Scientist: The target is a GHKL domain protein from Leptospira, possibly just one domain of it. The site mixes exposed strand backbone, aromatic and aliphatic side chains, and charges of both signs. How does a minibinder satisfy them all?

Target: MEFDRLYRQYDYLKKLKSVLYYQGAVTHEVLGNLTEILKDRITNQKGKNKILNVFIEMVQNVSHYSLEKEGDYGVGLIIVKEKNHILKLSTANLLSEETASTLEKKLDHFLSLSEAEVKELYLQKIKGERPKSSKGAGLGFLEILRKSDFPFRSSFEKTPNGNFFFTLTVFFRLG

Starting binder: MIELKPGDVVSRPGFTKIVIQPNGVIVTDVDPEIEKHIDFILSAVKVELSDDGVLRLTKRDGRVLELPDFERR

A model of the two together, with the target as the first chain:
């Protein structure tokens, strides 16, 4: 597994202080525990609910999208770091080539949109005229874009097995 | 050595805290020594604590890491 690369990226970027690390299946209990730890760390922050909502969405994406599973729950890496009033939320998990290709195209599209376009697309999706069993992270990533203080970063790195190591990093300014 | 169960918490007072989960561990407030071992810690399948505060982490392949100065919470 390529999790060491995500850690090294953080360390290279100037010794960001760790808030939490987790590697494993994202069960309901794990999500709750991780969320509570983050909540306690940012208790007095303006915009706390926005940060927590994005975190929950990111961690749920690991559970839903990861190629690696334990039972019904996706396996991945969750890291939160804070330094100099910037909070970095990071997740990583494996994807199949097919899923990675689809997701990369979707994220490239979302990142090309203006703030107004993101808001409009988000509103269209939540107003759907018929129930849409949306498969996916589309609504979740639009919510992340709509709520984040900075554009998120993602990467798709091919593994020796032909799978892809997906990483997602979202930043918030702490005030 | 006592094997820790999901829900158990061990910590270095004022620093690193480790919360045992069914499928791994959550590590918070990581001090620099612990951080250099983070990949090992996250891969551990068994976590034990001795009476004198030595945390023993065992990987699936049987390799062991021992870290001092932990206490149960």
């Amino acid at each position: 597994m390529e999790f060491d690369r995500l850690y090294r990226q953080y360390d290279y970027l100037k010794k960001l202080k760790s808030v939490l690390y987790y590697q494993g299946a994202v069960t309901h209990e794990v999500l709750g525990n991780l969320t509570e730890i983050l909540k306690d760390r940012i208790t007095n922050q303006k915009g706390k609910n926005k940060i927590l909502n994005v975190f929950i969405e990111m961690v749920q994406n690991v559970s839903h999208y990861s190629l690696e599973k334990e039972g019904d729950y996706g396996v991945g890496l969750i890291i939160v770091k804070e330094k100099n009033h910037i909070l970095k939320l990071s997740t990583a998990n494996l994807l199949s080539e097919e899923t990675a290709s689809t997701l990369e195209k979707k994220l490239d599209h979302f990142l090309s949109l203006s703030e107004a376009e993101v808001k409009e697309l988000y509103l269209q999706k939540i107003k759907g005229e018929r129930p849409k069993s949306s498969k996916g992270a589309g609504l979740g990533f639009l919510e992340i874009l709509r709520k984040s203080d900075f554009p998120f970063r993602s990467s798709f790195e091919k593994t020796p097995n032909g799978n892809f190591f997906f990483t997602l990093t979202v930043f918030f300014r702490l005030g | 050595m006592i094997e820790l169960k999901p829900g158990d918490v061990v910590s270095r007072p004022g620093f690193t805290k480790i919360v045992i989960q069914p499928n791994g561990v959550i590590v918070t407030d990581v001090d620099p020594e612990i951080e250099k071992h983070i990949d090992f810690i996250l891969s551990a399948v068994k976590v034990e604590l001795s009476d004198d505060g030595v945390l023993r982490l065992t990987k699936r392949d049987g390799r062991v890491l021992e870290l001092p100065d932990f206490e149960r919470r």

Colleague: The structures and outcomes here are all computed, with none measured in a lab. At the start, binder Val27 and Asp29 make backbone hydrogen bonds with target Tyr21 and Val19, while the binder's first helix lies against that same target strand.

Scientist: What does L42K, in that helix, do?

Colleague: Predicted affinity is much lower. Binder Leu42 rests on target Tyr21, Tyr22 and Gln23, whereas the lysine mutant has no reliable placement. Burying a charge against that largely aromatic patch is probably costly.

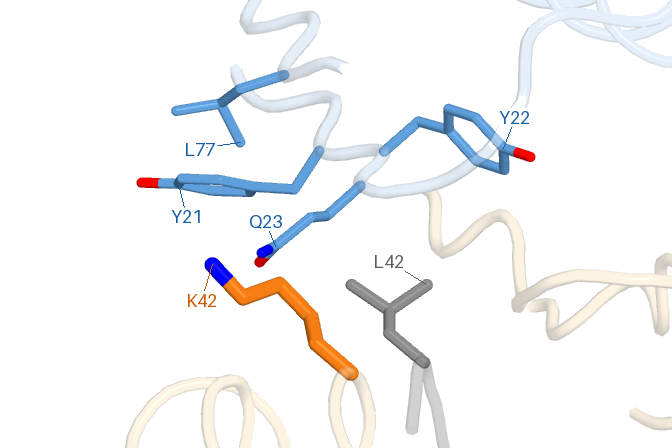
L42K beside target Tyr21, Tyr22 and Gln23, with the old side chain gray, the new one orange and target residues blue. Dashes in these pictures mark polar contacts in a single prediction; the discussion ignores those that don't recur across predictions.

Scientist: And L42T?

Colleague: It gives lower predicted affinity, again with an uncertain binding arrangement. Threonine is uncharged but shorter and more polar than leucine, so it likely covers the tyrosines poorly.

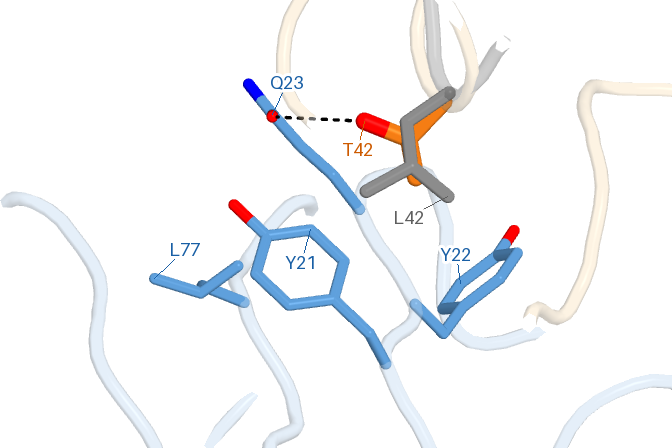
L42T with target Tyr21, Tyr22 and Gln23.

Scientist: What about Q21S, on the second strand?

Colleague: Predicted affinity is lower. Binder Gln21 touches target Tyr22 and hydrogen-bonds to Asn33. Serine may be too short for either, though this complex is too uncertain to tell.

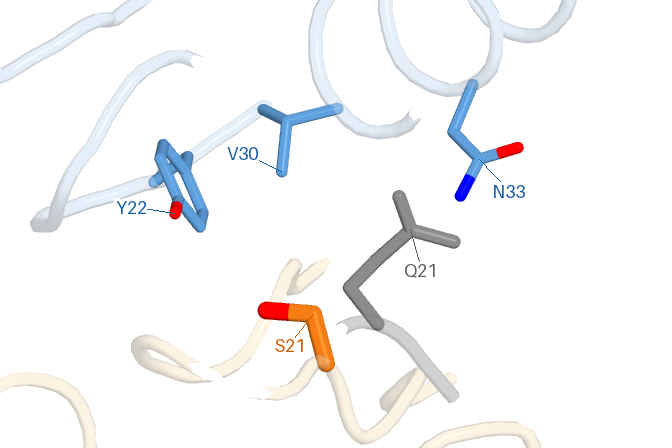
Q21S with target Tyr22, Val30 and Asn33.

Scientist: How does T28D, on the third strand, fare?

Colleague: Its predicted affinity is far lower. Binder Thr28 sits against target Leu20 and Ile37, and the mutant finds no convincing fit. Those hydrocarbon side chains presumably give a carboxylate nothing in return for shedding water.

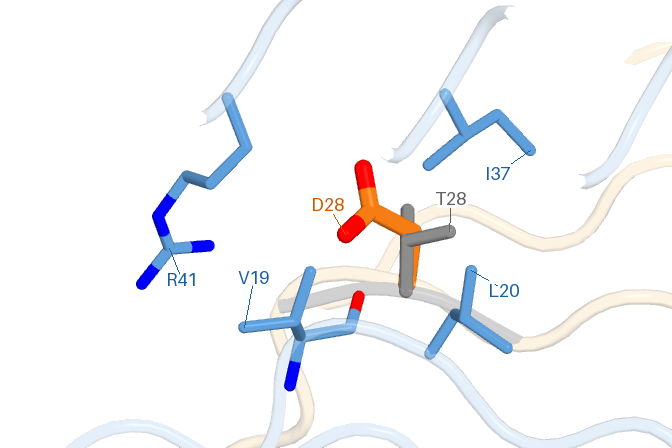
T28D overlaid on the earlier pose, near target Leu20, Ile37 and Arg41.

Scientist: And L42R?

Colleague: Much lower predicted affinity, with no dependable pose. Arginine can stack on aromatic rings, but leucine's compact, nonpolar shape apparently suits target Tyr21 and Tyr22 better.

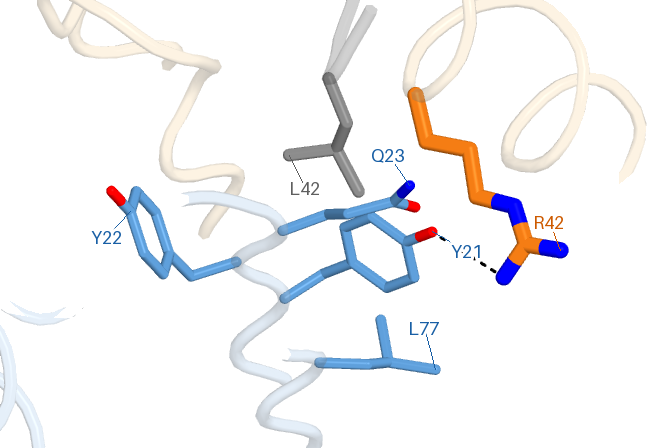
L42R with target Tyr21, Tyr22 and Gln23.

Scientist: What about P22N, in a loop, together with D39E, in the first helix?

Colleague: Predicted affinity is essentially unchanged. Binder residue 22 only grazes target Glu29 either way. Binder Asp39 lies near the like charge of target Asp4, while Glu39 has no lasting contact. Both positions look peripheral, and the starting binder remains the best design so far.

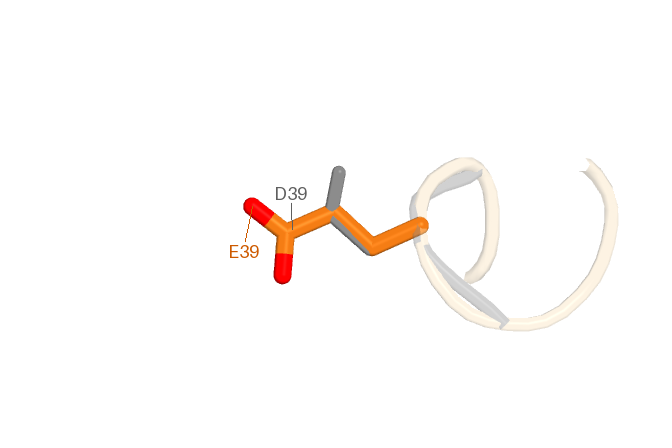
D39E, with the old binder overlaid on the new pose and no target residue close enough to draw.

Scientist: What happens with I26R, on the third strand?

Colleague: Predicted affinity falls sharply. Binder Ile26 nestles among target Tyr22, Leu34 and Ile37, and the mutant cannot be placed with confidence. That hydrophobic cluster probably rejects a long, charged side chain.

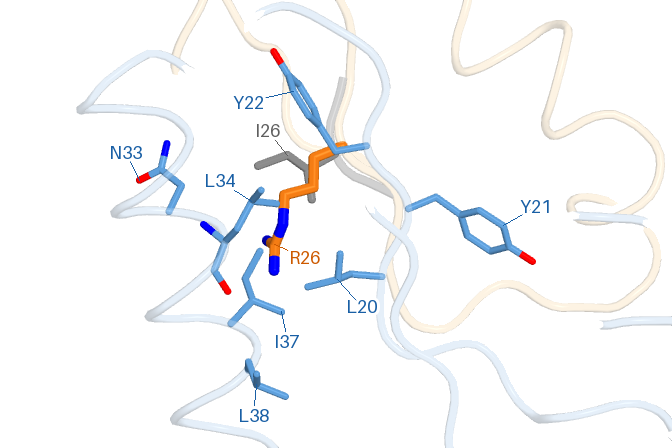
I26R overlaid on the earlier pose, among target Tyr22, Leu34 and Ile37.

Scientist: And Q21M with T28S?

Colleague: Predicted affinity is much higher. Binder Met21 trades glutamine's contacts for packing against target Glu29 and Val30, and Ser28 still meets Leu20 and Ile37. Binder Ile26 also reaches target Asn33, and binder Glu35 gains a hydrogen bond to Ser18. Flexible, nonpolar methionine may suit the target helix, but the two replacements share the credit. Both carry forward in the best design so far.

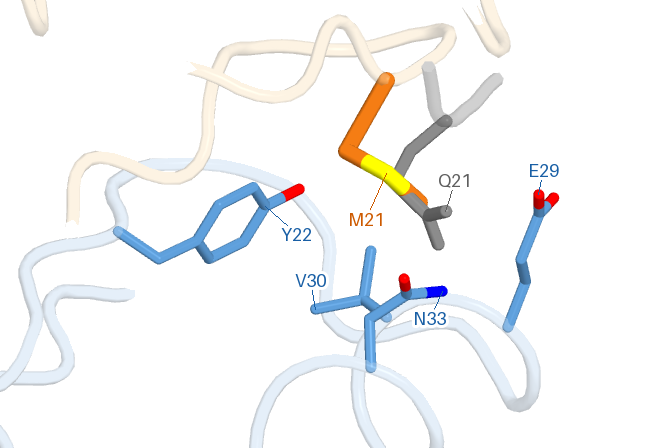
Q21M with target Tyr22, Glu29, Val30 and Asn33.

Scientist: What about F15W, on the second strand, plus I38L, in the first helix?

Colleague: This mutant has lower predicted affinity. Binder Phe15 touches target Tyr12, which tryptophan fails to hold, while Leu38 meets Tyr21 as isoleucine does. Binder Asn23 loses target Ala25, and Glu35 loses its Ser18 bond and its packing against Tyr21. Either change of shape could be responsible.

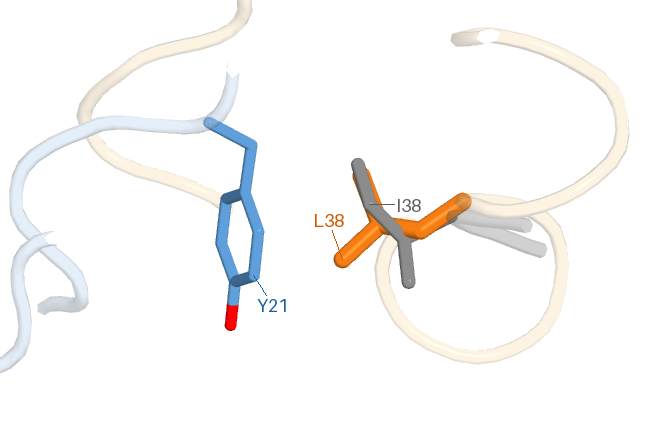
I38L beside target Tyr21.

Scientist: How about M21E?

Colleague: Predicted affinity goes down. Binder Glu21 touches target Tyr22 and Val30 and hydrogen-bonds to Asn33, but gives up Glu29, and binder Ile26 loses Asn33. A negative charge near target Glu29 may outweigh the new bond.

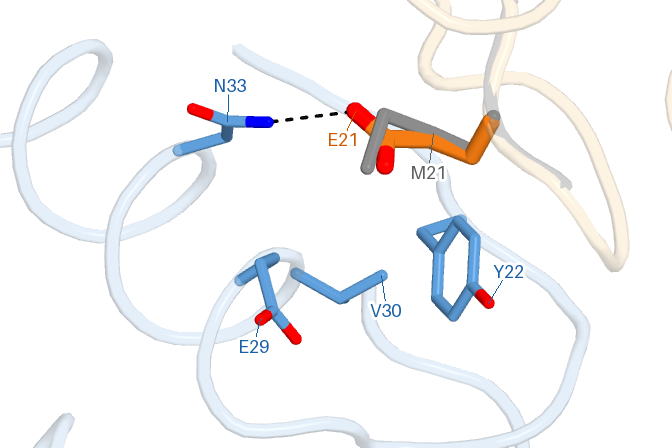
M21E with target Tyr22, Glu29, Val30 and Asn33.

Scientist: And M21Y?

Colleague: The predicted affinity is far lower. The new ring keeps target Glu29 and Val30 and adds packing and a hydrogen bond with Asn33, while binder Asn23 loses Ala25. Those contacts hardly explain the drop; perhaps a rigid ring fits less comfortably than methionine.

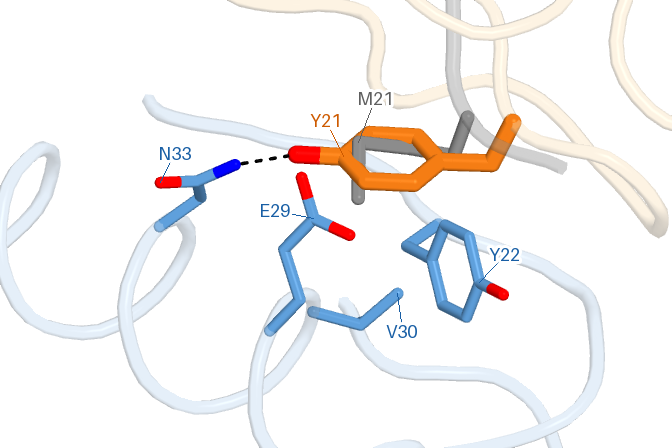
M21Y with target Glu29, Val30 and Asn33.

Scientist: What comes of F15L with E35A, in the first helix?

Colleague: A large fall in predicted affinity. Binder Glu35 hydrogen-bonds to target Ser18 and Tyr21, leans on that ring and forms a salt bridge with Lys81; alanine does none of this. Binder Leu15 also loses target Tyr12, and Ser28 loses Ile37. The polar network is a plausible cause, but this pair cannot isolate it.

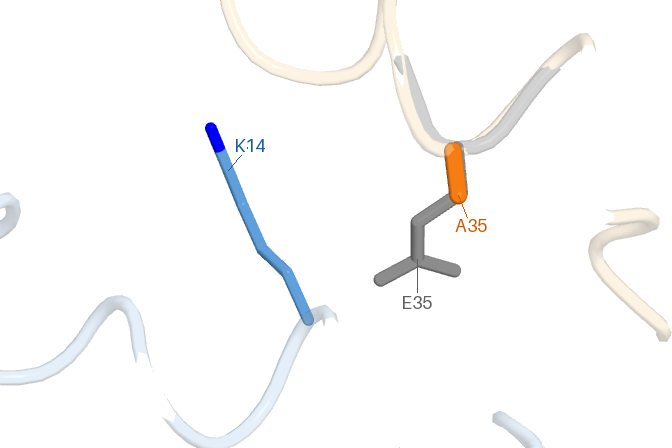
E35A near target Lys14, with the old binder overlaid on the new pose.

Scientist: What about I26Q?

Colleague: Predicted affinity is much lower here. Binder Ile26 lies against target Tyr22, Asn33 and Leu34, and glutamine leaves the pose in doubt. Taken with arginine, this suggests the spot disfavors polar groups even without a charge.

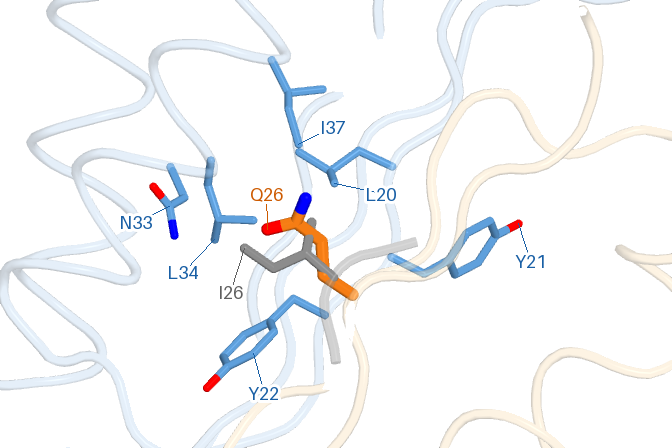
I26Q with target Tyr22, Asn33 and Leu34.

Scientist: And D29V, in the loop after the third strand?

Colleague: It lowers predicted affinity greatly. Binder Val29 keeps the backbone bond to target Val19 and adds contact with Tyr21, while binder Val30 gains Leu16. However, binder Ser28 loses target Leu20 and Ile37, and Asn23 loses Ala25. The branched side chain may shift the strand's seating.

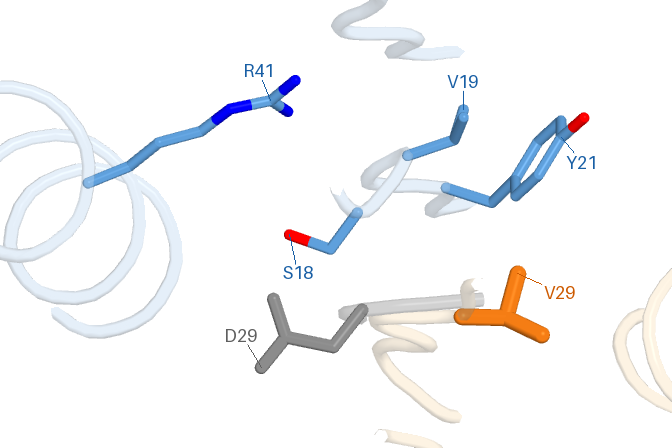
D29V with target Val19, Tyr21 and Arg41.

Scientist: What does V19M, on the second strand, do?

Colleague: Predicted affinity is higher. Binder Val19 scarcely reaches target Asn33, whereas methionine lies against it, although binder Ile26 gives up that contact. The extra length likely helps cover the target helix. Met19 joins the best design so far.

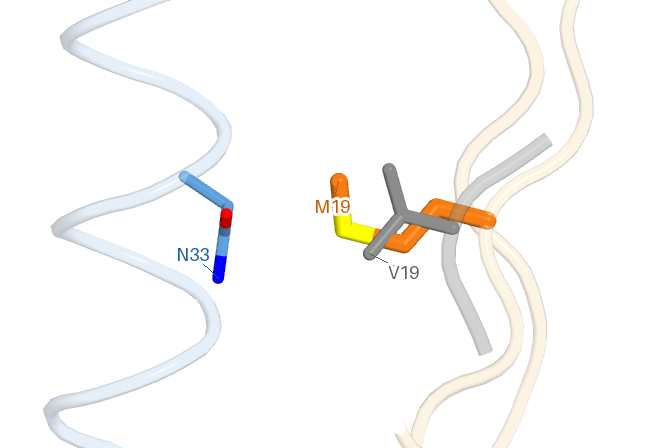
V19M beside target Asn33.

Scientist: And S43N, in the first helix?

Colleague: That raises predicted affinity. Binder Ser43 has no consistent partner, but asparagine hydrogen-bonds to target Gln23, plausibly because its amide reaches farther. Binder Met21 gains target Tyr22 and Asn23 gains Glu70, while Pro32 loses Tyr12. Asn43 is kept too.

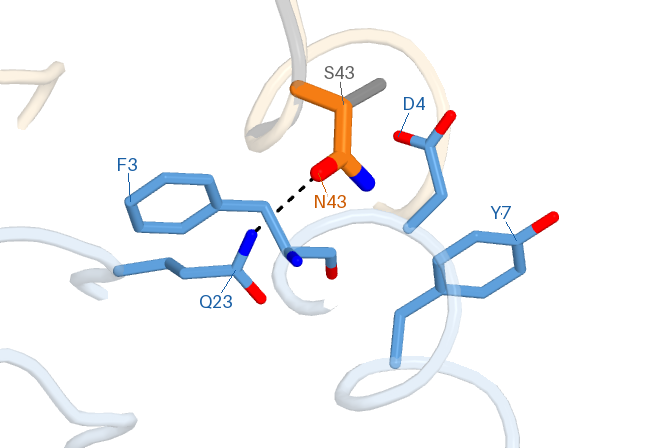
S43N near target Tyr7 and Gln23, with the old binder overlaid on the new pose.

Scientist: What about M21E and I26R together?

Colleague: Predicted affinity is far lower, and no credible pose emerges. Binder Met21 and Ile26 normally share target Tyr22 and cover Glu29, Val30 and Leu34 between them. Each replacement is unfavorable alone, and their opposite charges apparently bring no rescue.

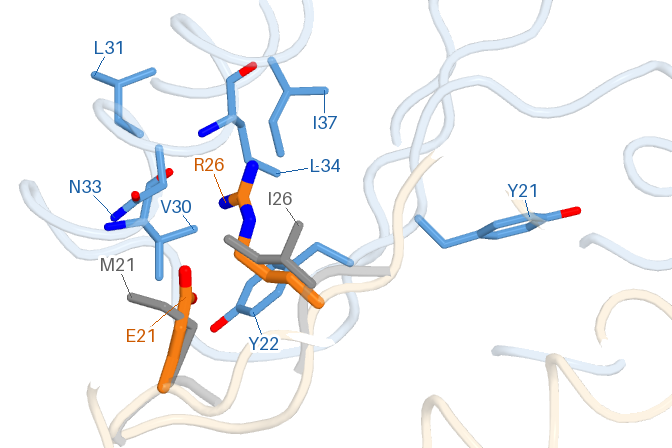
I26R and M21E overlaid on the earlier pose, near target Tyr22, Val30 and Leu34.

Scientist: And I38Y?

Colleague: Predicted affinity drops steeply. Binder Tyr38 still touches target Tyr21, as isoleucine does, but binder Met21 loses Tyr22. The larger ring may disturb the fit, though the contacts explain little.

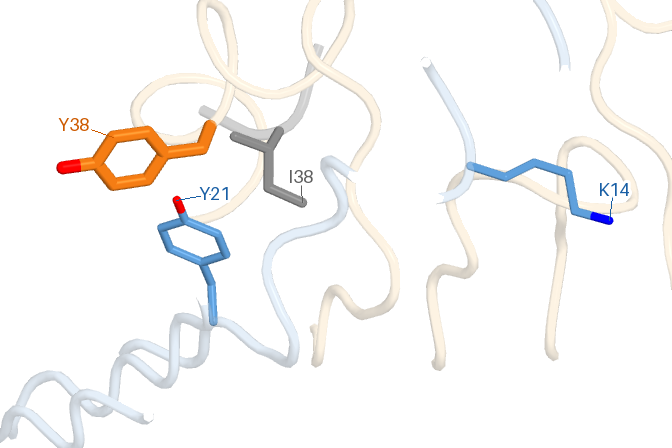
I38Y with target Lys14 and Tyr21.

Scientist: Which design comes out best overall?

Colleague: The one carrying V19M, Q21M, T28S and S43N. Its modelled interface is confident, and its predicted affinity is much higher than the starting binder's.

Final binder: MIELKPGDVVSRPGFTKIMIMPNGVIVSDVDPEIEKHIDFILNAVKVELSDDGVLRLTKRDGRVLELPDFERR

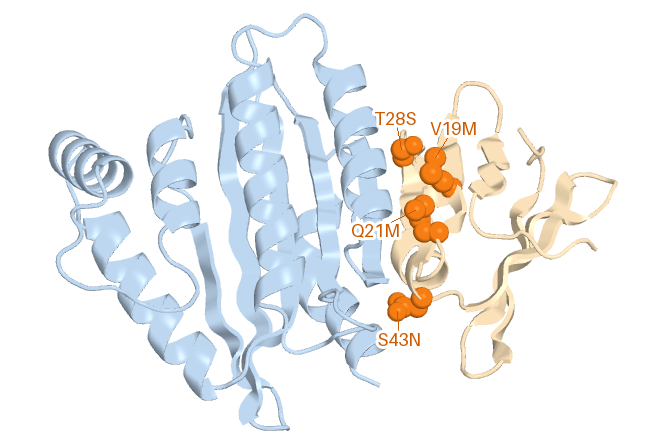
The final complex, with the target pale blue, the binder pale orange and side chains that differ from the start as orange spheres.

Scientist: So what does this target want from a binder?

Colleague: The predictions favor backbone pairing through binder residues 27 and 29, flanked by nonpolar side chains of the right shape. That means Ile26 against target Tyr22 and Leu34, Leu42 and Ile38 against Tyr21, and flexible methionines at 19 and 21 along the target helix. Binder position 28 appears to suit a small, uncharged residue.

They also favor polar groups with partners: binder Asn43 with target Gln23, Asn23 with Glu70, and probably Glu35 with Ser18, Tyr21 and Lys81. They disfavor polar or charged replacements at binder positions 26 and 42, acids at 21 and 28, tyrosine at 21 or 38, and valine in place of Asp29, even when a replacement adds contacts.